The starting design was a 91-residue minibinder that laid its second and third helices against the target, a mycothiol-dependent maleylpyruvate isomerase metal-binding domain-containing protein. Every structure and binding outcome here was computed, not measured.

Target sequence, possibly one domain of the protein: MVTDPVLDAFAAEAGRLAEAVASVGVEEWALPTRCSPWTVAGLLGHVVTVIGWIPGMLGGEAPLSADVSARAYYRADKRFSPESNSVRIALGIERAGSGGPALAREFLALQERVVGLCRLESPDRVVRTRHGDAMLLTDFLVTRIVEVGLHGVDLADALGREPWLTPAAAAVLKDLYGTGEVVGMDDVTLLKMLSGRLPASGIDLAGSNPLTLG

Starting binder: MTEKEKLIELFEESMEDFYEDSEELKKLLEERGSDKAKAIFADVKFLKDELEILYDILVGSEDDELNFDAMDSFREYILAQLKAYRDRFLD

Structure prediction before any mutation:
Amino acid sequence: MVTDPVLDAFAAEAGRLAEAVASVGVEEWALPTRCSPWTVAGLLGHVVTVIGWIPGMLGGEAPLSADVSARAYYRADKRFSPESNSVRIALGIERAGSGGPALAREFLALQERVVGLCRLESPDRVVRTRHGDAMLLTDFLVTRIVEVGLHGVDLADALGREPWLTPAAAAVLKDLYGTGEVVGMDDVTLLKMLSGRLPASGIDLAGSNPLTLG
Amino acid sequence: MTEKEKLIELFEESMEDFYEDSEELKKLLEERGSDKAKAIFADVKFLKDELEILYDILVGSEDDELNFDAMDSFREYILAQLKAYRDRFLD
Repeated sequence: MVTDPVLDAFAAEAGRLAEAVASVGVEEWALPTRCSPWTVAGLLGHVVTVIGWIPGMLGGEAPLSADVSARAYYRADKRFSPESNSVRIALGIERAGSGGPALAREFLALQERVVGLCRLESPDRVVRTRHGDAMLLTDFLVTRIVEVGLHGVDLADALGREPWLTPAAAAVLKDLYGTGEVVGMDDVTLLKMLSGRLPASGIDLAGSNPLTLG
Repeated sequence: MTEKEKLIELFEESMEDFYEDSEELKKLLEERGSDKAKAIFADVKFLKDELEILYDILVGSEDDELNFDAMDSFREYILAQLKAYRDRFLD
């Protein structure tokens, strides 16, 4: 498959998130999100951290071949343990500080830099993740679309705004969950059900790893 | 020494090494001026911030609040990324 659509989906979604957070008000940064204990600021700080690792991954020597797919990346194991989560949670909080325009500007600059660097890579670029996985860059970017896309929905909910999820990111996420279109259901509602953010009423969602992220 | 105290010493040594290596890398990259060199400068700053944030978390925590193996893993990962940048330019 051509890898351009995944990078394009990431770029569009990350760009949309950057636009959305540019207008977060002074008191809104402290609003709780469903991803306890993160406030709006903490959740954005977490997103900054997890996409911030990409430039260094591209700076390293490429593994010879990929052996972990985007779906395999999310298998339940120690990387998602409570112990690993506690450090990751603390990092998001500390990077966020008190939030504000500086954090929003940091995310804007970072996502532009990440997209720019990824566009310089060949379609078959392999990277090594923090967990030691050898993944195609495009497969790793699917996992980053989970981060900017689902947490974008979480941010929109915390802010009381309409979700800004792009159709391209939604398509990538539905493919990751192994789900196509569901008649009469919009993408955000479906993805909330698939990720455990809403009850899965009347829809068979069994089989997929619940990528809750919080 | 406790496990926490040993890890704090490792972090302090790592931060000292990081600052030294990053200044050396900065000198090498200043000659380039390319968009790629600018991206590397920005990433070195991100890595420095992460290392310092982790150190502050470690020092400020109770002994039973954090997974010290996870903290050490982050430390090693940050140092490995800086080393990869260095290896391109220093031999």

The binder's Phe46, Leu47, Glu50, Phe74, Tyr77 and Ile78 gathered around the target's Trp53, and Glu50 also formed a salt bridge with target Arg95. Nearby, binder Leu54, Ile57 and Met71 covered a hydrophobic patch that included the target's Val87 and Leu91. Each mutant was built on the best design so far, called the template.

## Mutant 1: Leu66

With isoleucine in place of Leu66, in a binder loop, the design was predicted to bind more strongly. Leucine had only grazed the target's Ser86 and Val87, whereas isoleucine settled against both, perhaps because it branches closer to the backbone. This mutant became the template.

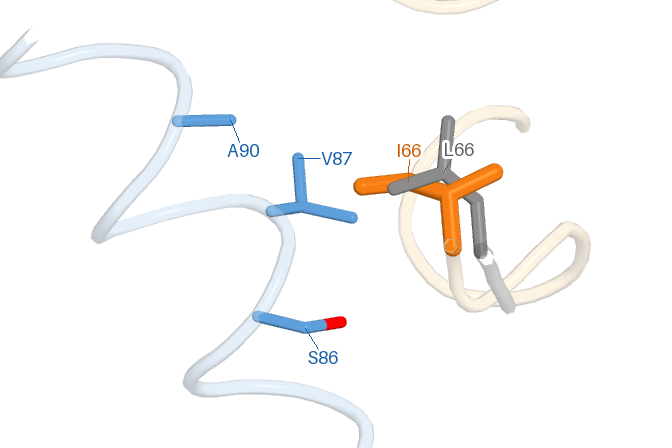
Isoleucine (orange) in place of Leu66 (gray), with target Ser86, Val87 and Ala90 in blue. These views use one predicted model apiece and draw its polar contacts as dashes; the text counts only contacts that most of the models share.

## Mutant 2: Leu54 and Ile78

Phenylalanine in place of Leu54 and glycine in place of Ile78 greatly destabilized the modelled complex. Leu54, on helix 2, had touched target Leu91, and Ile78, on helix 3, target Trp53. No reliable pose emerged, so crowding by phenylalanine and a cavity or weakened helix from glycine were only possible explanations.

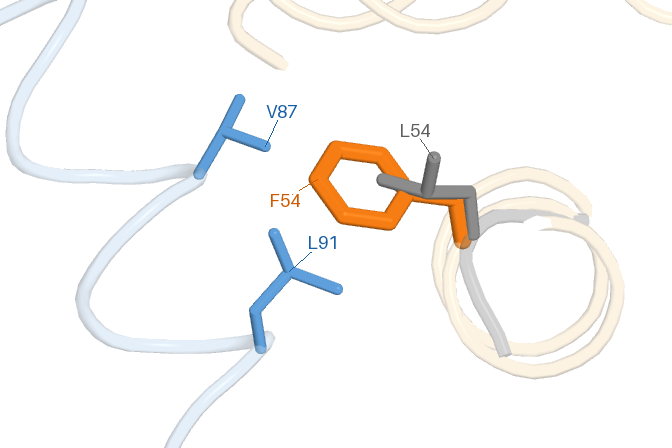
Phenylalanine in place of Leu54, overlaid on the earlier pose beside target Val87 and Leu91.

## Mutant 3: Leu54 and Met71

For phenylalanine in place of Leu54 with leucine in place of Met71, predicted binding was sharply down. Met71 had rested on target Val87 from helix 3, but the mutant could not be placed with confidence. Suspicion fell on the recurring phenylalanine, though it was never tested alone.

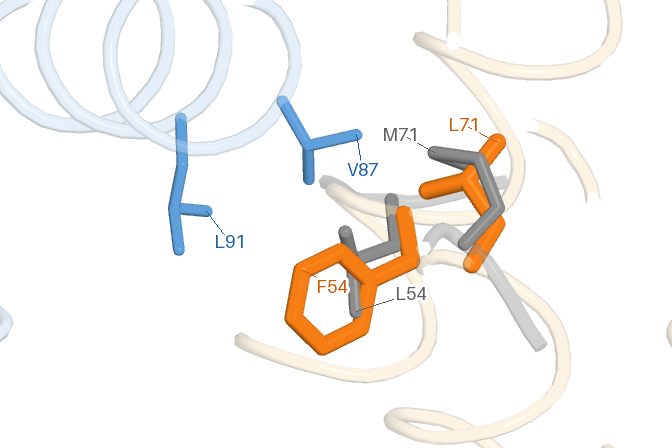
Phenylalanine in place of Leu54 and leucine in place of Met71, with target Val87 and Leu91.

## Mutant 4: Met71 and Ile78

The binder received phenylalanine in place of Met71 and tyrosine in place of Ile78. Its predicted grip loosened greatly, and no dependable pose remained. The rings may have been too bulky for the spots against target Val87 and Trp53 that the old side chains had filled.

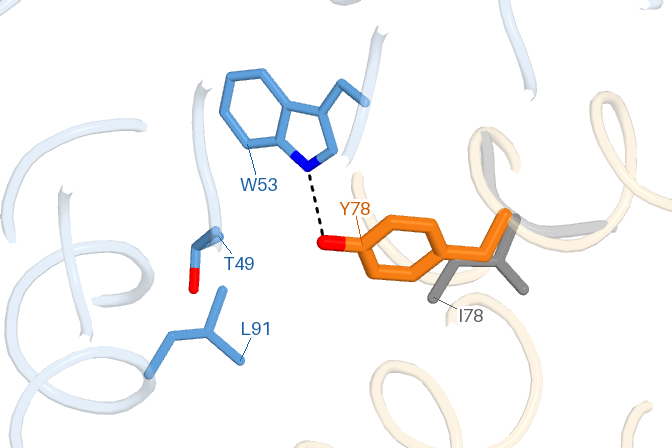
Tyrosine in place of Ile78, with target Thr49, Trp53 and Leu91.

## Mutant 5: Phe46 and Phe74

With tryptophan in place of both Phe46 and Phe74, the complex was predicted to be far looser than the template's. On helix 2, position 46 kept target Gly52 and Arg95 but lost Thr49 and Trp53, and binder Ile53 slipped off Arg95. On helix 3, position 74 still met target Trp53, Val87, Leu91 and Arg130, hinting that the poorer fit lay at 46.

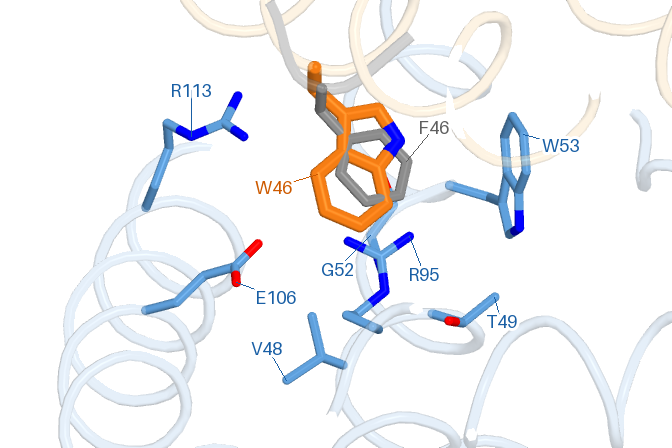
Tryptophan in place of Phe46, with target residues including Thr49, Gly52, Trp53 and Arg95.

## Mutant 6: Phe46 and Phe74 again

Leucine in place of Phe46 and alanine in place of Phe74 seemed to hurt badly in the prediction, which gave no convincing pose. Shrinking both side chains probably removed too much packing around target Trp53.

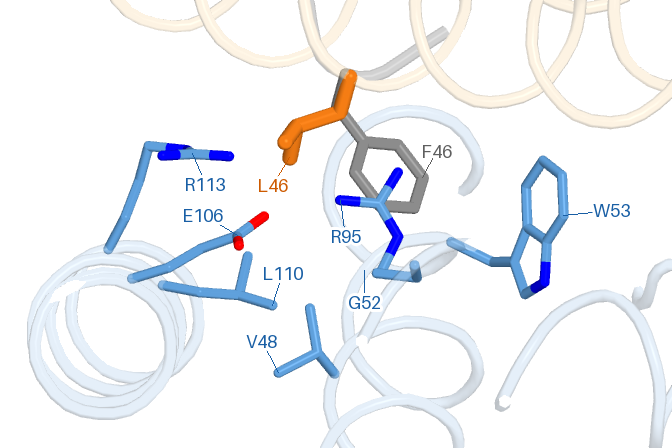
Leucine in place of Phe46, overlaid on the earlier pose near target Gly52, Trp53 and Arg95.

## Mutant 7: Ala39 and Ile57

With glutamate in place of Ala39 and methionine in place of Ile57, both on helix 2, the binder was predicted to bind about as strongly as before. Glu39 turned a faint contact with target Arg113 into a salt bridge, while Met57 traded target Leu91 and Glu94 for Val87. Binder Ala42, Asp43 and Ile53 also lost contacts, so gains and losses may have cancelled. The template stayed.

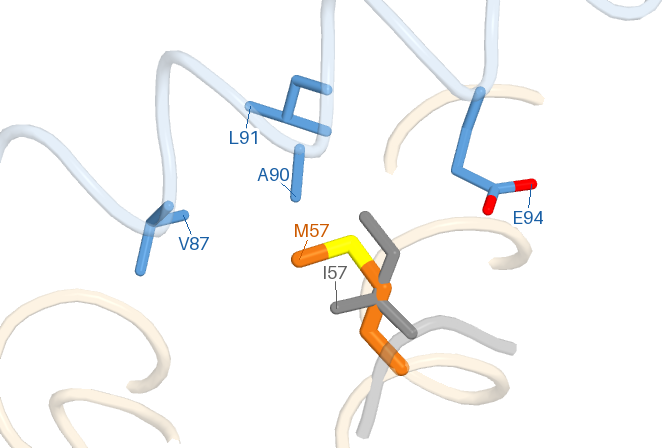
Methionine in place of Ile57, with target Val87, Ala90, Leu91 and Glu94.

## Mutant 8: Glu50 and Met71

Arginine in place of Glu50 and valine in place of Met71 severely destabilized the computed complex, leaving no trustworthy pose. Arginine plausibly repelled target Arg95, the glutamate's former partner, though a shorter side chain beside target Val87 could have contributed.

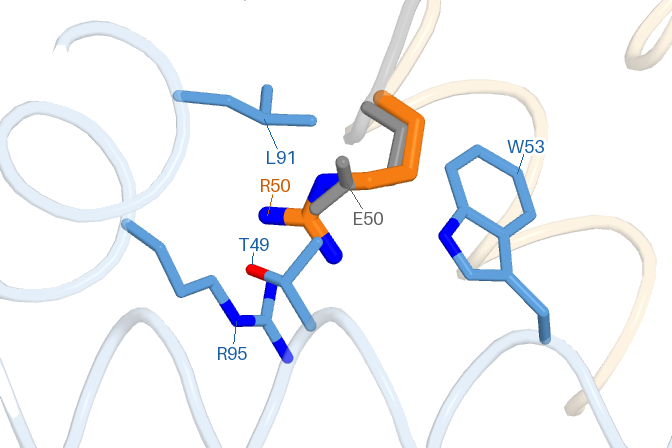
Arginine in place of Glu50, with target Thr49, Trp53, Leu91 and Arg95.

## Mutant 9: Met71 and Gln81

For leucine in place of Met71 and serine in place of Gln81, both on helix 3, predicted binding was down. Leucine preserved the contact with target Val87, but serine fell short of target Gly56, where glutamine had rested. That loss may have mattered, although the pairing left the cause unsettled.

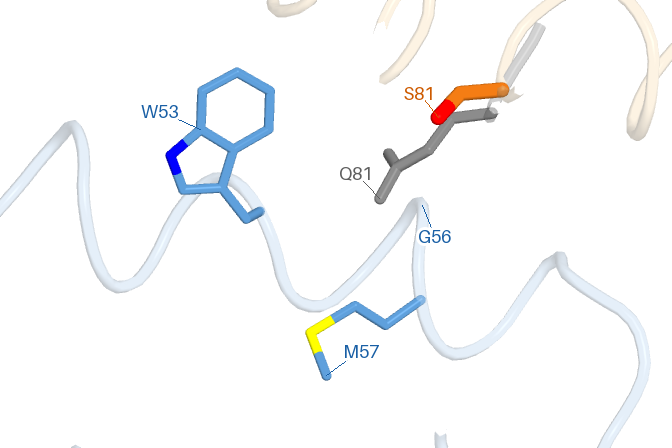
Serine in place of Gln81, with target Trp53, Gly56 and Met57.

## Mutant 10: Met71

The only swap was tyrosine in place of Met71. It greatly loosened the modelled grip. Tyrosine still reached target Val87, but binder Ala42, Asp43 and Phe46 lost their respective contacts with target Arg113, Gly56 and Trp53. The large ring may have nudged the whole binder out of position.

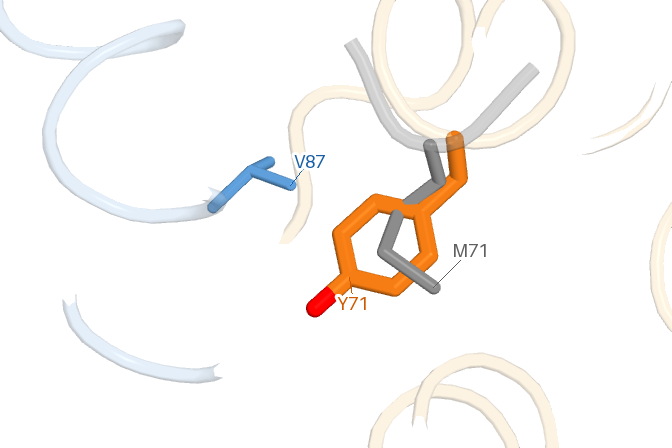
Tyrosine in place of Met71, beside target Val87.

## Mutant 11: Glu50 and Met71 again

With glutamine in place of Glu50 and leucine in place of Met71, the complex was expected to be tighter than the template's. Gln50 stayed against target Trp53 and replaced the salt bridge to Arg95 with a hydrogen bond. Leu71 kept target Val87, while binder Phe46 lost target Thr49.

These contacts did not readily explain the gain, though a neutral amide may be easier than a charge to bury beside tryptophan. Both swaps entered the template.

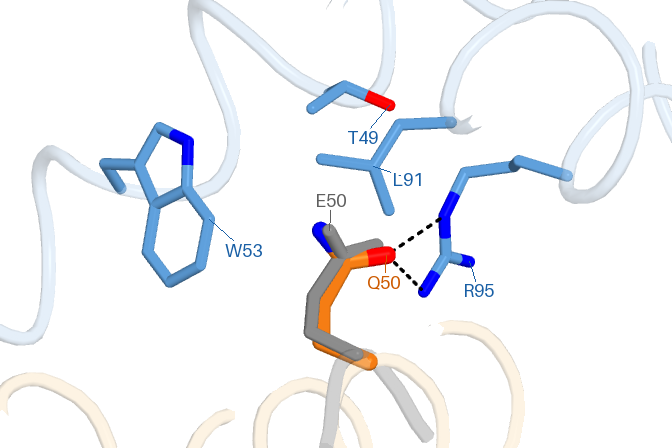
Glutamine in place of Glu50, with target Thr49, Trp53, Leu91 and Arg95.

## Mutant 12: Ala70 and Ala84

Aspartate in place of Ala70 and glycine in place of Ala84, both on helix 3, seemed to help predicted binding. Asp70 retained alanine's contact with target Val87 and added a salt bridge to Arg130, while position 84 still only skimmed target Gly59 and Gly60. Binder Tyr77 and Gln81 gained hydrogen bonds to the target backbone at Arg128 and Trp53, respectively.

The new charge pair was an appealing explanation, but neither swap was tested alone. Both were carried forward.

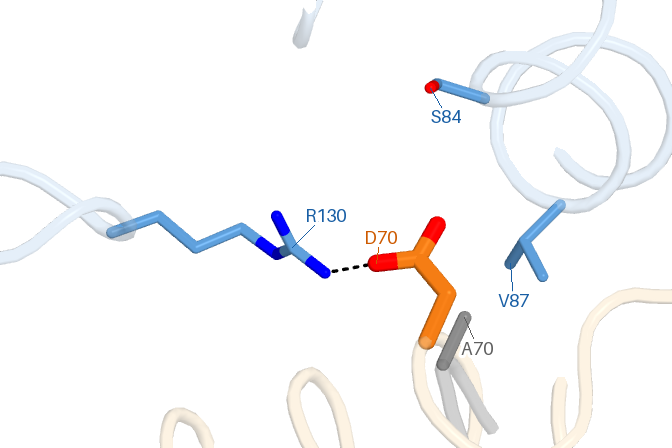
Aspartate in place of Ala70, with target Ser84, Val87 and Arg130.

## Mutant 13: Glu13 and Gln81

With lysine in place of Glu13 and serine in place of Gln81, computed binding was about as strong as before. Position 13, on helix 1, had no lasting target contact either way. Serine lost the hydrogen bond to target Trp53 and only brushed Gly56, suggesting that Gln81 was not essential in this template. Neither swap was kept.

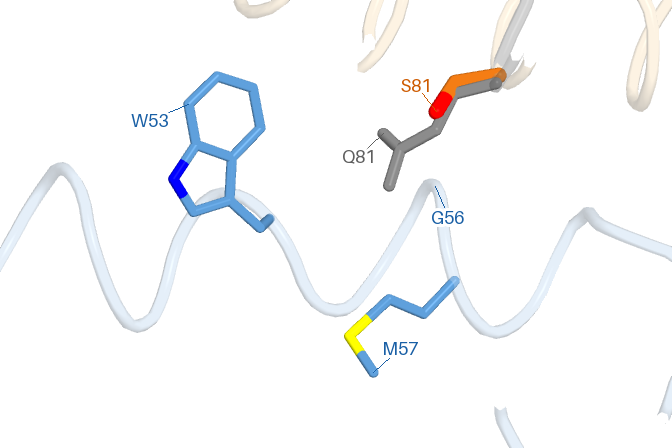
Serine in place of Gln81, near target Trp53, Gly56 and Met57.

## Mutant 14: Asp49

Lysine in place of Asp49, on helix 2, left the complex's predicted stability essentially unchanged. Both side chains hardly reached target Arg95, which probably explained why reversing the charge mattered so little. The template kept aspartate.

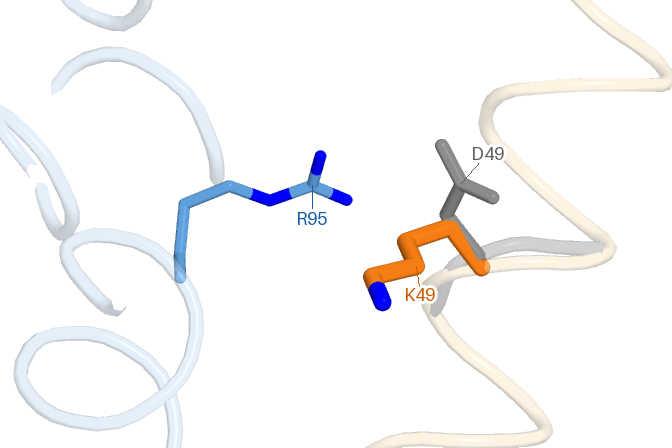
Lysine in place of Asp49, near target Arg95.

## Mutant 15: Tyr77

For tryptophan in place of Tyr77, on helix 3, modelled binding was down. Tryptophan kept tyrosine's contacts with target Trp53, Arg128, Thr129 and Arg130, reached Met57 and hydrogen-bonded to the Thr129 backbone. Elsewhere, binder Asp43 gained a salt bridge to target Arg113, but binder Ala42 left that arginine, and Asp43 and Gln81 lost hydrogen bonds to the target backbone. The bigger ring may have won local contacts at the expense of the overall fit.

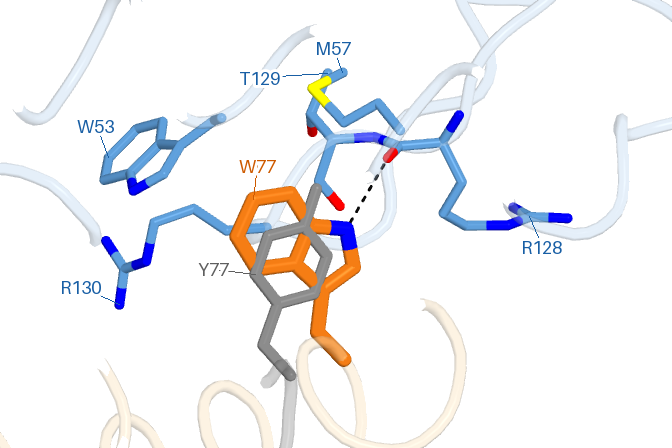
Tryptophan in place of Tyr77, with target Trp53, Met57, Arg128, Thr129 and Arg130.

## Mutant 16: Glu65 and Arg88

The binder took leucine in place of Glu65 and glutamine in place of Arg88. Its predicted grip stayed about the same. Loop position 65 still only grazed target Ser86. On helix 3, Arg88 had hydrogen-bonded to the target backbone at Leu58, Gly59 and Gly60, and glutamine held only Gly59. Relief from repulsion by target Arg125 may have offset that loss. Neither swap was kept.

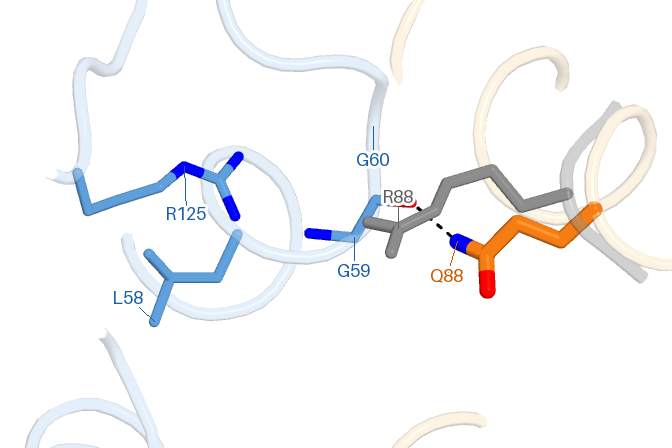
Glutamine in place of Arg88, with target Leu58, Gly59, Gly60 and Arg125.

## The resulting design

Mutant 12 was the best overall, carrying Gln50, Ile66, Asp70, Leu71 and Gly84. It had a confidently modelled interface and was predicted to bind far better than the start.

Final binder: MTEKEKLIELFEESMEDFYEDSEELKKLLEERGSDKAKAIFADVKFLKDQLEILYDILVGSEDDEINFDDLDSFREYILAQLKGYRDRFLD

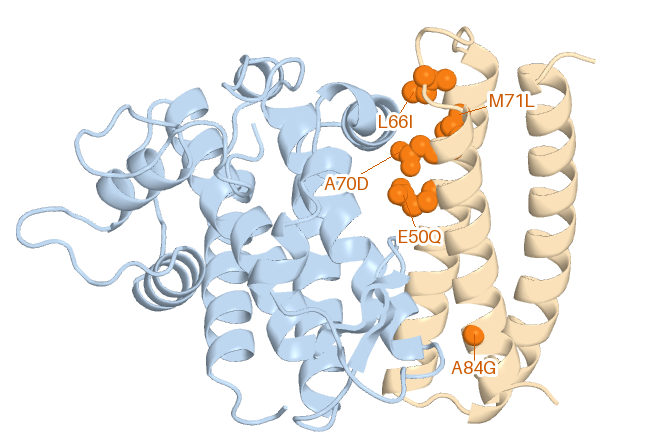
The final complex, with the target pale blue, the binder pale orange and side chains that differ from the start as orange spheres.

## What this target wants

The predictions favored a closely fitted hydrophobic face over the target's Trp53, Val87 and Leu91. On the binder, that meant aromatic Phe46, Phe74 and Tyr77, with aliphatic Leu54, Leu71 and Ile78, and isoleucine at loop position 66. They also favored polar partners for the target's arginines: neutral Gln50 for Arg95 and acidic Asp70 for Arg130, although each arrived alongside another swap.

Binder positions 13, 49, 65 and 88 tolerated the swaps tried. The designs to avoid were those with rings at 54, 71 or 78, tryptophan at 77, glycine at 78, arginine at 50, or Phe46 and Phe74 resized together. Of these, only tyrosine at 71 and tryptophan at 77 were tested alone, and both suggested that extra bulk can keep its local contacts while disturbing the rest of the interface.